The starting design is a 94-residue minibinder that rests two helices and the loop after them against a bacterial protein of the glyoxalase/bleomycin resistance/dioxygenase family, mostly along the target's strands.

Target sequence: MIERLRQVFVHAHNLHEQCRFYETLGFKLRFRDGDRWAQFDTGDASFALAGDEEALGAAPGEWLPVFQVPSLDVSMTEARAAGGTVGDVRDMGDHGRTVRVTDNAGASFALFQPA

Starting binder sequence: MSYKNVNFTKEEVKEMFKGDKEGLKLFLEVLYEKVNTLEGEEYEKYLELFSKLMVKKYGPMGYDENSEPADVDFEEVKDAVEALLKLMEELNNQ

This is the structural model for those sequences.
Amino acid sequence: MIERLRQVFVHAHNLHEQCRFYETLGFKLRFRDGDRWAQFDTGDASFALAGDEEALGAAPGEWLPVFQVPSLDVSMTEARAAGGTVGDVRDMGDHGRTVRVTDNAGASFALFQPA
Amino acid sequence: MSYKNVNFTKEEVKEMFKGDKEGLKLFLEVLYEKVNTLEGEEYEKYLELFSKLMVKKYGPMGYDENSEPADVDFEEVKDAVEALLKLMEELNNQ
Repeated sequence: MIERLRQVFVHAHNLHEQCRFYETLGFKLRFRDGDRWAQFDTGDASFALAGDEEALGAAPGEWLPVFQVPSLDVSMTEARAAGGTVGDVRDMGDHGRTVRVTDNAGASFALFQPA
Repeated sequence: MSYKNVNFTKEEVKEMFKGDKEGLKLFLEVLYEKVNTLEGEEYEKYLELFSKLMVKKYGPMGYDENSEPADVDFEEVKDAVEALLKLMEELNNQ
């Protein structure tokens, strides 16, 4: 069961310079964690720049939508059964768990389970 | 809603960390509004302090308006909180 589109992020190899680009266009930063993550205030779903360590294997410039699920393990099992591939779970402790999924046609996205 | 004249004591914020998630969310929204009134080097300084607090409470994918903040010991963030409260006091006195 998919609860909602929570976030979209893009792998930003030069996060600070890309952050300035979006700020120039009028995006407002909600917060920034060094060169790891910059999250903008874009309404119900957030937009973020993900540094190299946070990009879940996305190539530079690749965008990944993040869908919130109630059970990551259930969704991973369903994705495999439907012909997709599932990456390694990133366990962020009290901040939740996330995993990259690629569908049966090569499109990638992330699943996120809140803590 | 306008956060003009909203302020918090250090003790009020400390108590929020003991389970008052709605109070903490309001505090963080007030801080965000105040930081966004700043420009230049002052903005960058206080955005960094605010961001340390946000990263501790929510992490990279955790924040949205419906998210619950993680339990974080106040002692881990007290210096950032103190600096941000001083900023709020200064801005409220302008």

The binder's second and third helices cover target residues Leu29 to Asp33. The following loop sets binder Met61 among the target's Phe9, Trp37, Val66, Thr98 and Phe112, then passes the target's Arg4 and Arg6. All structures and effects on binding described here are computed predictions, not laboratory measurements. Each variant is built on, and compared with, the best design so far, called the current lead.

The loop mutation p.Tyr63Glu is predicted to strengthen binding greatly. Binder Tyr63 lies against target Arg30 and hydrogen bonds through its backbone to target Gln39. Glutamate keeps that bond and replaces the packing with a salt bridge to Arg30, so charge pairing probably accounts for much of the gain. Other contacts shift too: binder Leu47 settles on target Leu29 and binder Pro60 on target Met92, while binder Glu44 loses its salt bridge to target Arg32. This variant becomes the current lead.

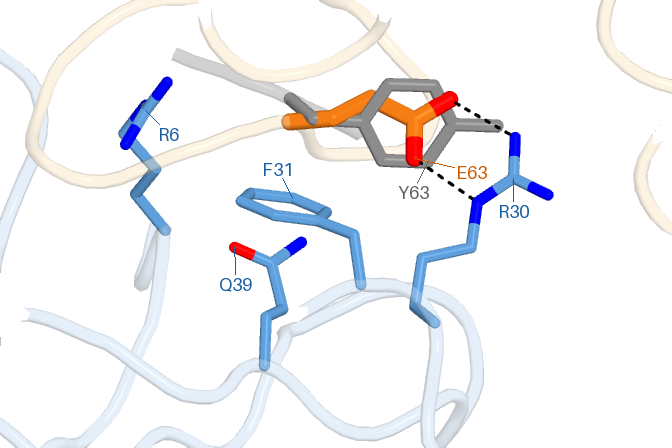
Close-up of p.Tyr63Glu with the old side chain in gray, the new one in orange, and target Arg6, Arg30, Phe31 and Gln39 in blue. Only one of the repeated predictions is pictured each time, with dashes for its possible hydrogen bonds; some don't hold up in repeat predictions, and the text doesn't count them.

At the same position, p.Glu63Lys scores far below the current lead. The model can no longer place the binder with confidence, so new contacts cannot be read. Lysine would put a positive charge where glutamate pairs with target Arg30, and repulsion is the likely cause. Glu63 stays.

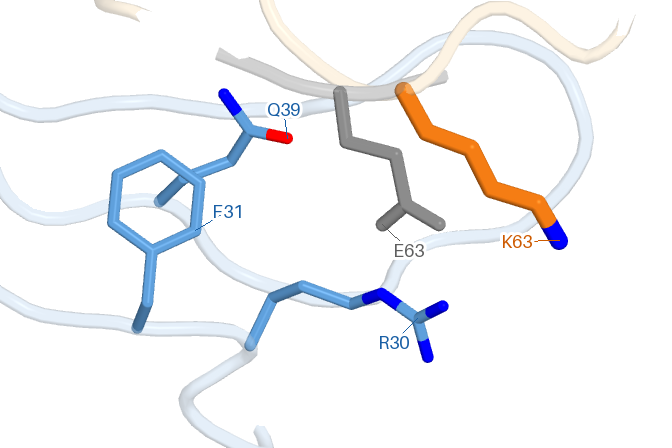
The p.Glu63Lys site with target Arg30, Phe31 and Gln39.

In the second helix, p.Tyr32Gln is predicted to be strongly deleterious. Glutamine preserves the tyrosine's hydrogen bond to the backbone of target Leu29 and still lies on target Arg30, but it no longer packs against Leu29. The salt bridges from binder Glu29 to target Arg30 and from binder Asp64 to target Arg4 also disappear. The aromatic ring may help seat the helix in a way a flexible amide cannot, and it is retained.

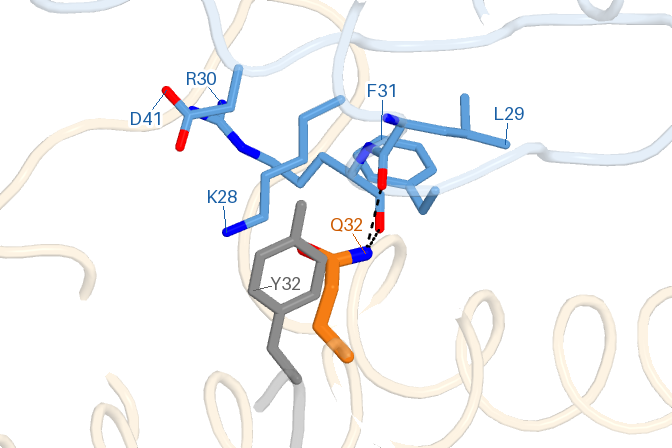
Binder p.Tyr32Gln beside target Lys28, Leu29, Arg30, Phe31 and Asp41.

With p.Phe50Leu, in the third helix, the design scores far below the current lead. Binder Phe50 only grazes target Arg30, yet the leucine variant has no reliable placement on the target. So little direct contact does not explain the loss; the ring may instead support the binder's own helix packing. The mutation is dropped.

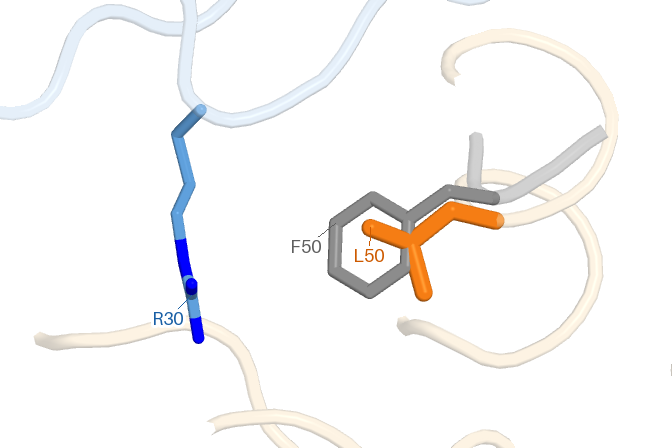
The p.Phe50Leu variant laid onto the earlier design's pose, near target Arg30.

The mutation p.Glu29Ile is predicted to diminish binding sharply. Binder Glu29, in the second helix, forms a salt bridge with target Arg30, and with isoleucine the model finds no convincing arrangement of the complex. A branched hydrocarbon offers the arginine neither a countercharge nor a hydrogen bond, which plausibly explains the result. The current lead stands.

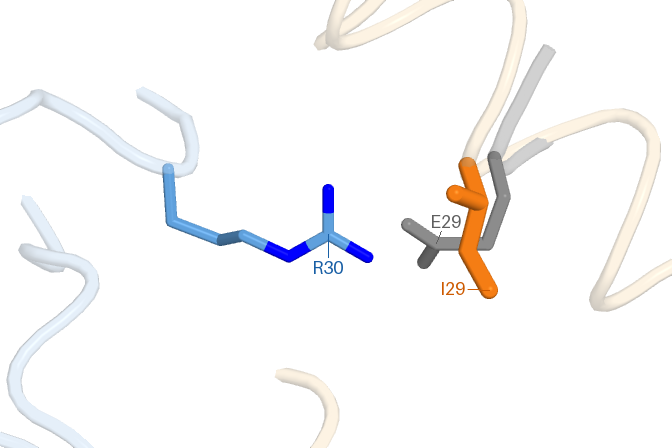
Binder p.Glu29Ile shown with target Arg30.

An aromatic residue at that position, p.Glu29Tyr, is predicted to weaken binding greatly. Tyrosine makes only glancing contact with target Arg30 in place of the salt bridge, and binder Tyr32 stops packing on target Leu29. Rings can stack against arginine, but this one apparently does not settle into such a position. It is not kept.

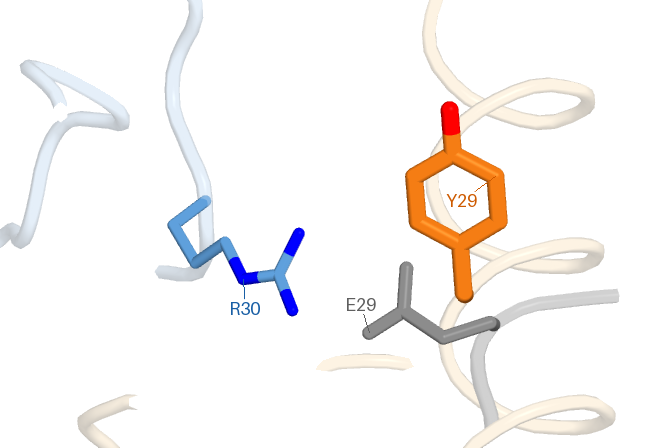
Target Arg30 and the p.Glu29Tyr site on the binder.

Also in the second helix, p.Leu24Ile is predicted to be beneficial. Neither leucine nor isoleucine is in stable contact with the target, so the effect is presumably indirect, perhaps through a change in how the helices pack. Backbone hydrogen bonds to target His95 now come from binder Lys56 and Gly59 instead of Tyr58, and binder Glu63 adds packing on target Arg30, although binder Asp64 loses its salt bridge to target Arg6. Ile24 joins Glu63 in the current lead.

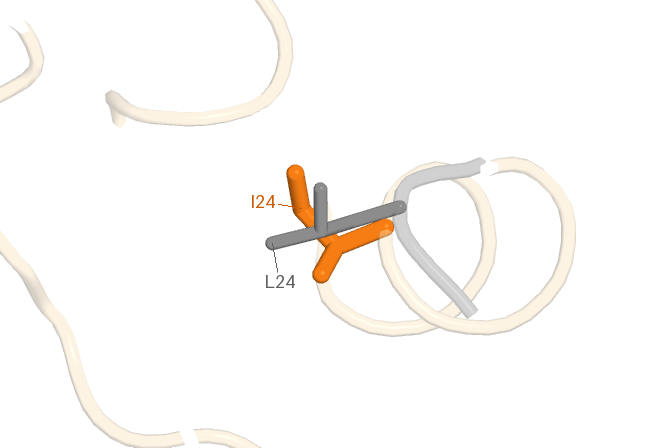
The p.Leu24Ile site, with no target residue close enough to be drawn.

The variant carrying p.Glu29Gln scores below the current lead. Glutamine has nearly the shape of glutamate but no charge, and the salt bridge to target Arg30 dwindles to a light touch. Binder Asp64 regains its pairing with target Arg6 and binder Pro60 makes a backbone hydrogen bond to target Trp37, without making up the difference. This close comparison suggests that the charge itself matters, and Glu29 remains.

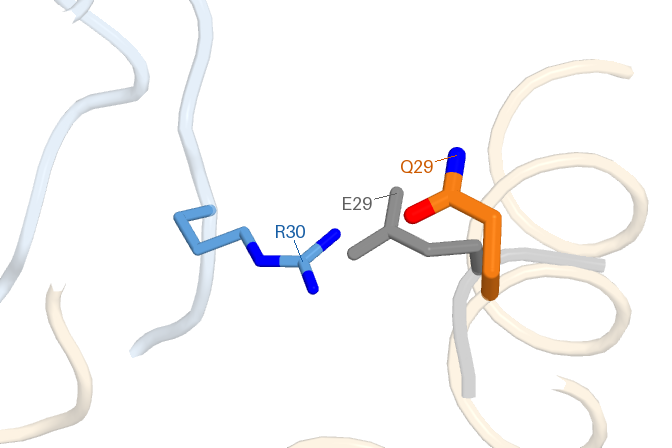
Close-up of p.Glu29Gln with target Arg30.

A bulkier replacement, p.Glu29Trp, is predicted to be highly deleterious and is set aside. The indole does pack on target Arg30, but the salt bridge is gone, and binder Asp64 no longer lies against target Arg6. Covering the arginine seems a poor substitute for pairing with it. Isoleucine, tyrosine, glutamine and tryptophan all lack the negative charge, and glutamine, the most similar in shape, costs least.

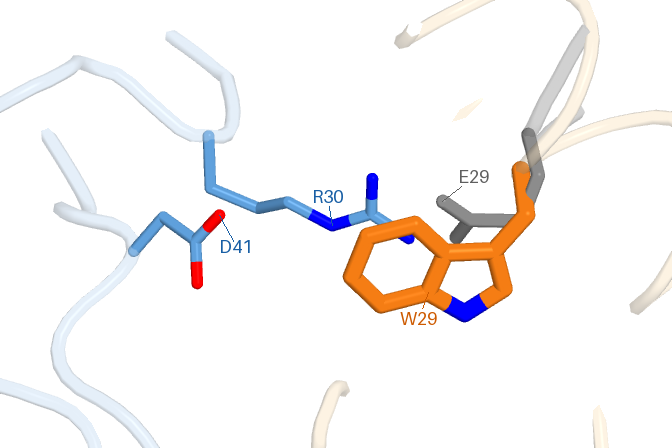
Binder p.Glu29Trp with target Arg30 and Asp41.

In the loop, p.Asp64Glu scores far below the current lead. Binder Asp64 forms a salt bridge with target Arg4 and rests on target Arg6, whereas the glutamate variant leaves the model unsure where the binder sits. Since the charge is unchanged, the extra methylene is the likely problem: it may carry the carboxylate past its best position or disturb the loop's shape. Aspartate is retained.

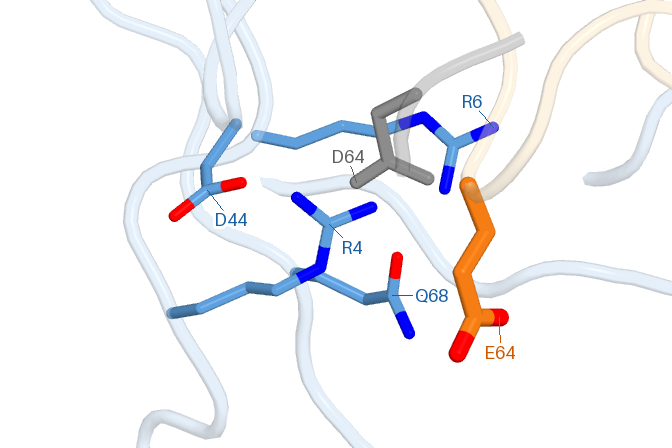
The p.Asp64Glu site among target Arg4, Arg6, Asp44 and Gln68.

For p.Met54Phe, in the third helix, the prediction is much weaker binding. Both side chains pack on target Arg30 and Phe31, so the visible losses lie elsewhere. Binder Tyr32 loses a hydrogen bond to target Asp41, and binder Glu63 loses its packing on Arg30 and a hydrogen bond to target Gln39. A rigid ring may crowd a space that flexible methionine fills comfortably. Met54 stays in place.

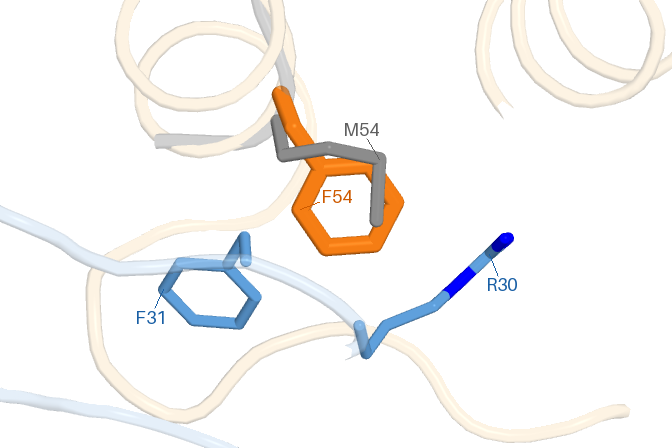
Binder p.Met54Phe against target Arg30 and Phe31.

Earlier in that helix, p.Tyr43Arg is predicted to diminish binding. The tyrosine just brushes target Leu29. Arginine reaches target Glu23 for a new salt bridge, but also brings its positive charge close to target Arg32. Packing is lost between binder Ser51 and that arginine, binder Asn36 and target Lys28, and binder Glu63 and target Arg30. Repulsion and looser packing appear to outweigh the new ion pair, and the variant is not carried forward.

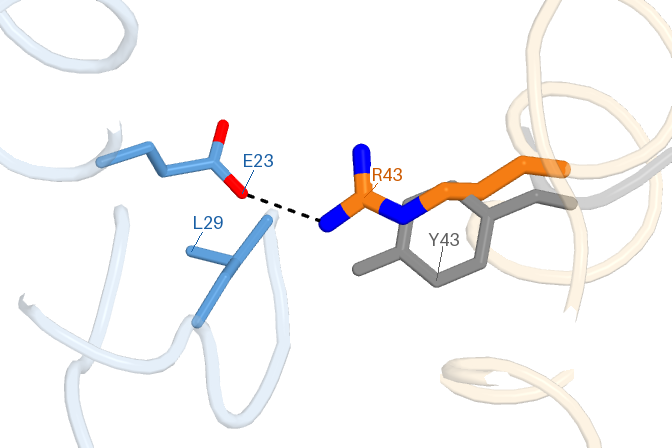
Close-up of p.Tyr43Arg with target Glu23 and Leu29.

Toward the end of the third helix, p.Lys57Ser is predicted to boost binding. Lysine and serine alike make only marginal contact with target His95, which does not explain the gain. In the loop, binder Glu63 adds a backbone hydrogen bond to target Ser46 and binder Ser67 hydrogen bonds to target Arg6, while some packing by binder Tyr32 and Glu63 is lost. Removing a positive charge may suit this arginine-rich surface, or the smaller residue may let the loop settle. The current lead now carries Glu63, Ile24 and Ser57.

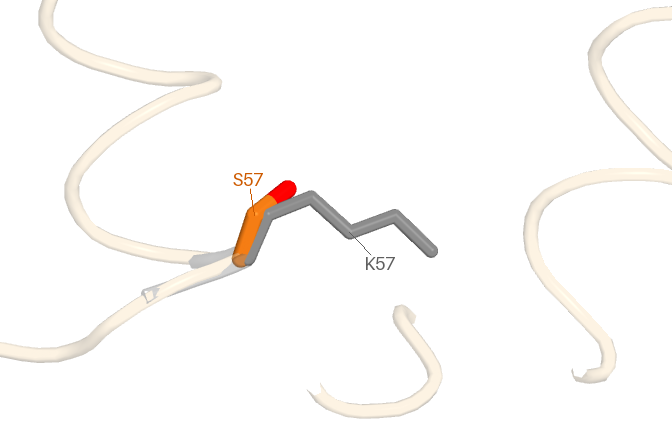
The p.Lys57Ser site, where no target residue lies near enough to be drawn.

Further along the loop, p.Ser67Trp scores far below the current lead. The serine's hydrogen bond to target Arg6 gives way to packing on target Pro114. Binder Pro60 trades target His95 for Trp37, and the backbone hydrogen bonds from binder Gly59 to His95 and from binder Met61 to target Gln7 are lost. The large ring seems to pull the loop out of position, so serine is kept.

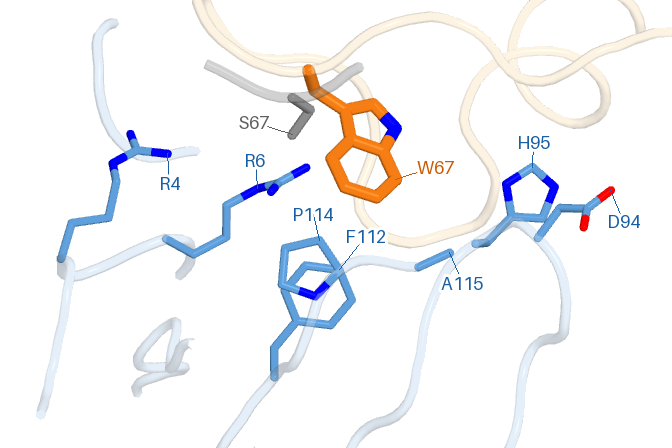
Binder p.Ser67Trp with surrounding target residues, including Arg4, Arg6, His95, Phe112 and Pro114.

The mutation p.Asp64Tyr is predicted to weaken binding markedly and is discarded. Tyrosine packs on target Arg30, abandoning the aspartate's contacts with target Arg4 and Arg6. The loop's backbone hydrogen bonds rearrange, and binder Glu63 loses its salt bridge to Arg30. Taken with the glutamate variant, this suggests that the position needs a side chain that is both short and acidic.

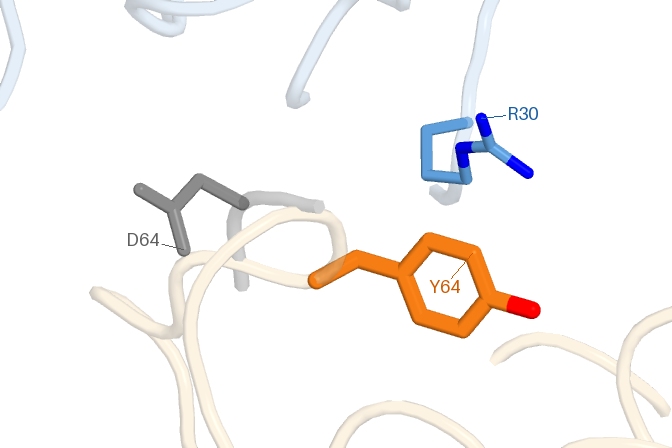
View of p.Asp64Tyr near target Arg30, with the old binder laid onto the new pose.

Removing a loop side chain with p.Met61Gly is predicted to be strongly deleterious. Glycine keeps the backbone hydrogen bond to target Gln7 but gives up the methionine's packing on target Trp37, Val66, Met92 and Thr98. Binder Pro60, Glu63 and Asp64 also lose contacts, with target His95, Ser46 and Arg6 respectively. Methionine probably anchors the loop in this largely hydrophobic pocket, and glycine's flexibility may add to the cost. Met61 is retained.

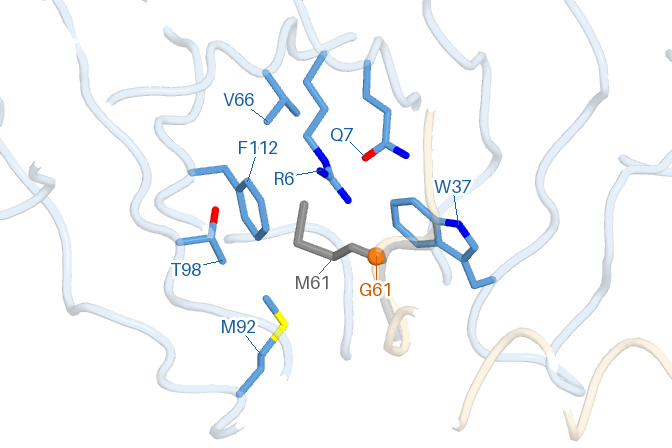
The p.Met61Gly site with target Arg6, Gln7, Trp37, Val66, Met92, Thr98 and Phe112.

The best design overall is p.Leu24Ile + p.Lys57Ser + p.Tyr63Glu. It scores far above the starting design, and its interface is predicted with confidence.

Final binder sequence: MSYKNVNFTKEEVKEMFKGDKEGIKLFLEVLYEKVNTLEGEEYEKYLELFSKLMVKSYGPMGEDENSEPADVDFEEVKDAVEALLKLMEELNNQ

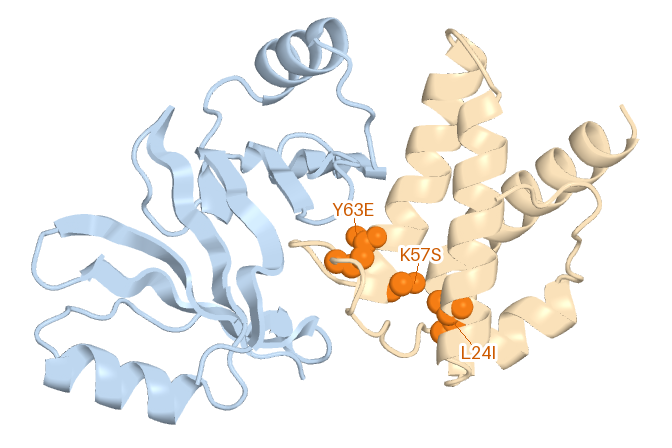
The whole final complex, with the target in pale blue, the binder in pale orange and the side chains that differ from the start as orange spheres.

Against this target, the predictions favor acidic side chains placed precisely against its arginines. Binder Glu29 and Glu63 both pair with target Arg30, and the short Asp64 pairs with target Arg4. Small, polar Ser67 supplies a hydrogen bond to target Arg6.

They also favor nonpolar packing of the right shape: binder Met61 in the pocket formed by target Trp37, Val66, Met92 and Thr98, flexible Met54 over target Arg30 and Phe31, and aromatic Tyr32 beside target Leu29 and Arg30. Binder Ile24, Phe50 and Ser57 are preferred despite little or no direct contact, possibly because they shape the binder around the interface.

The changes to avoid, by these predictions, are positive charges near target Arg30 or Arg32, uncharged replacements for binder Glu29, a longer or aromatic residue in place of Asp64, bulky rings at binder positions 54 and 67, and emptying the pocket that Met61 fills.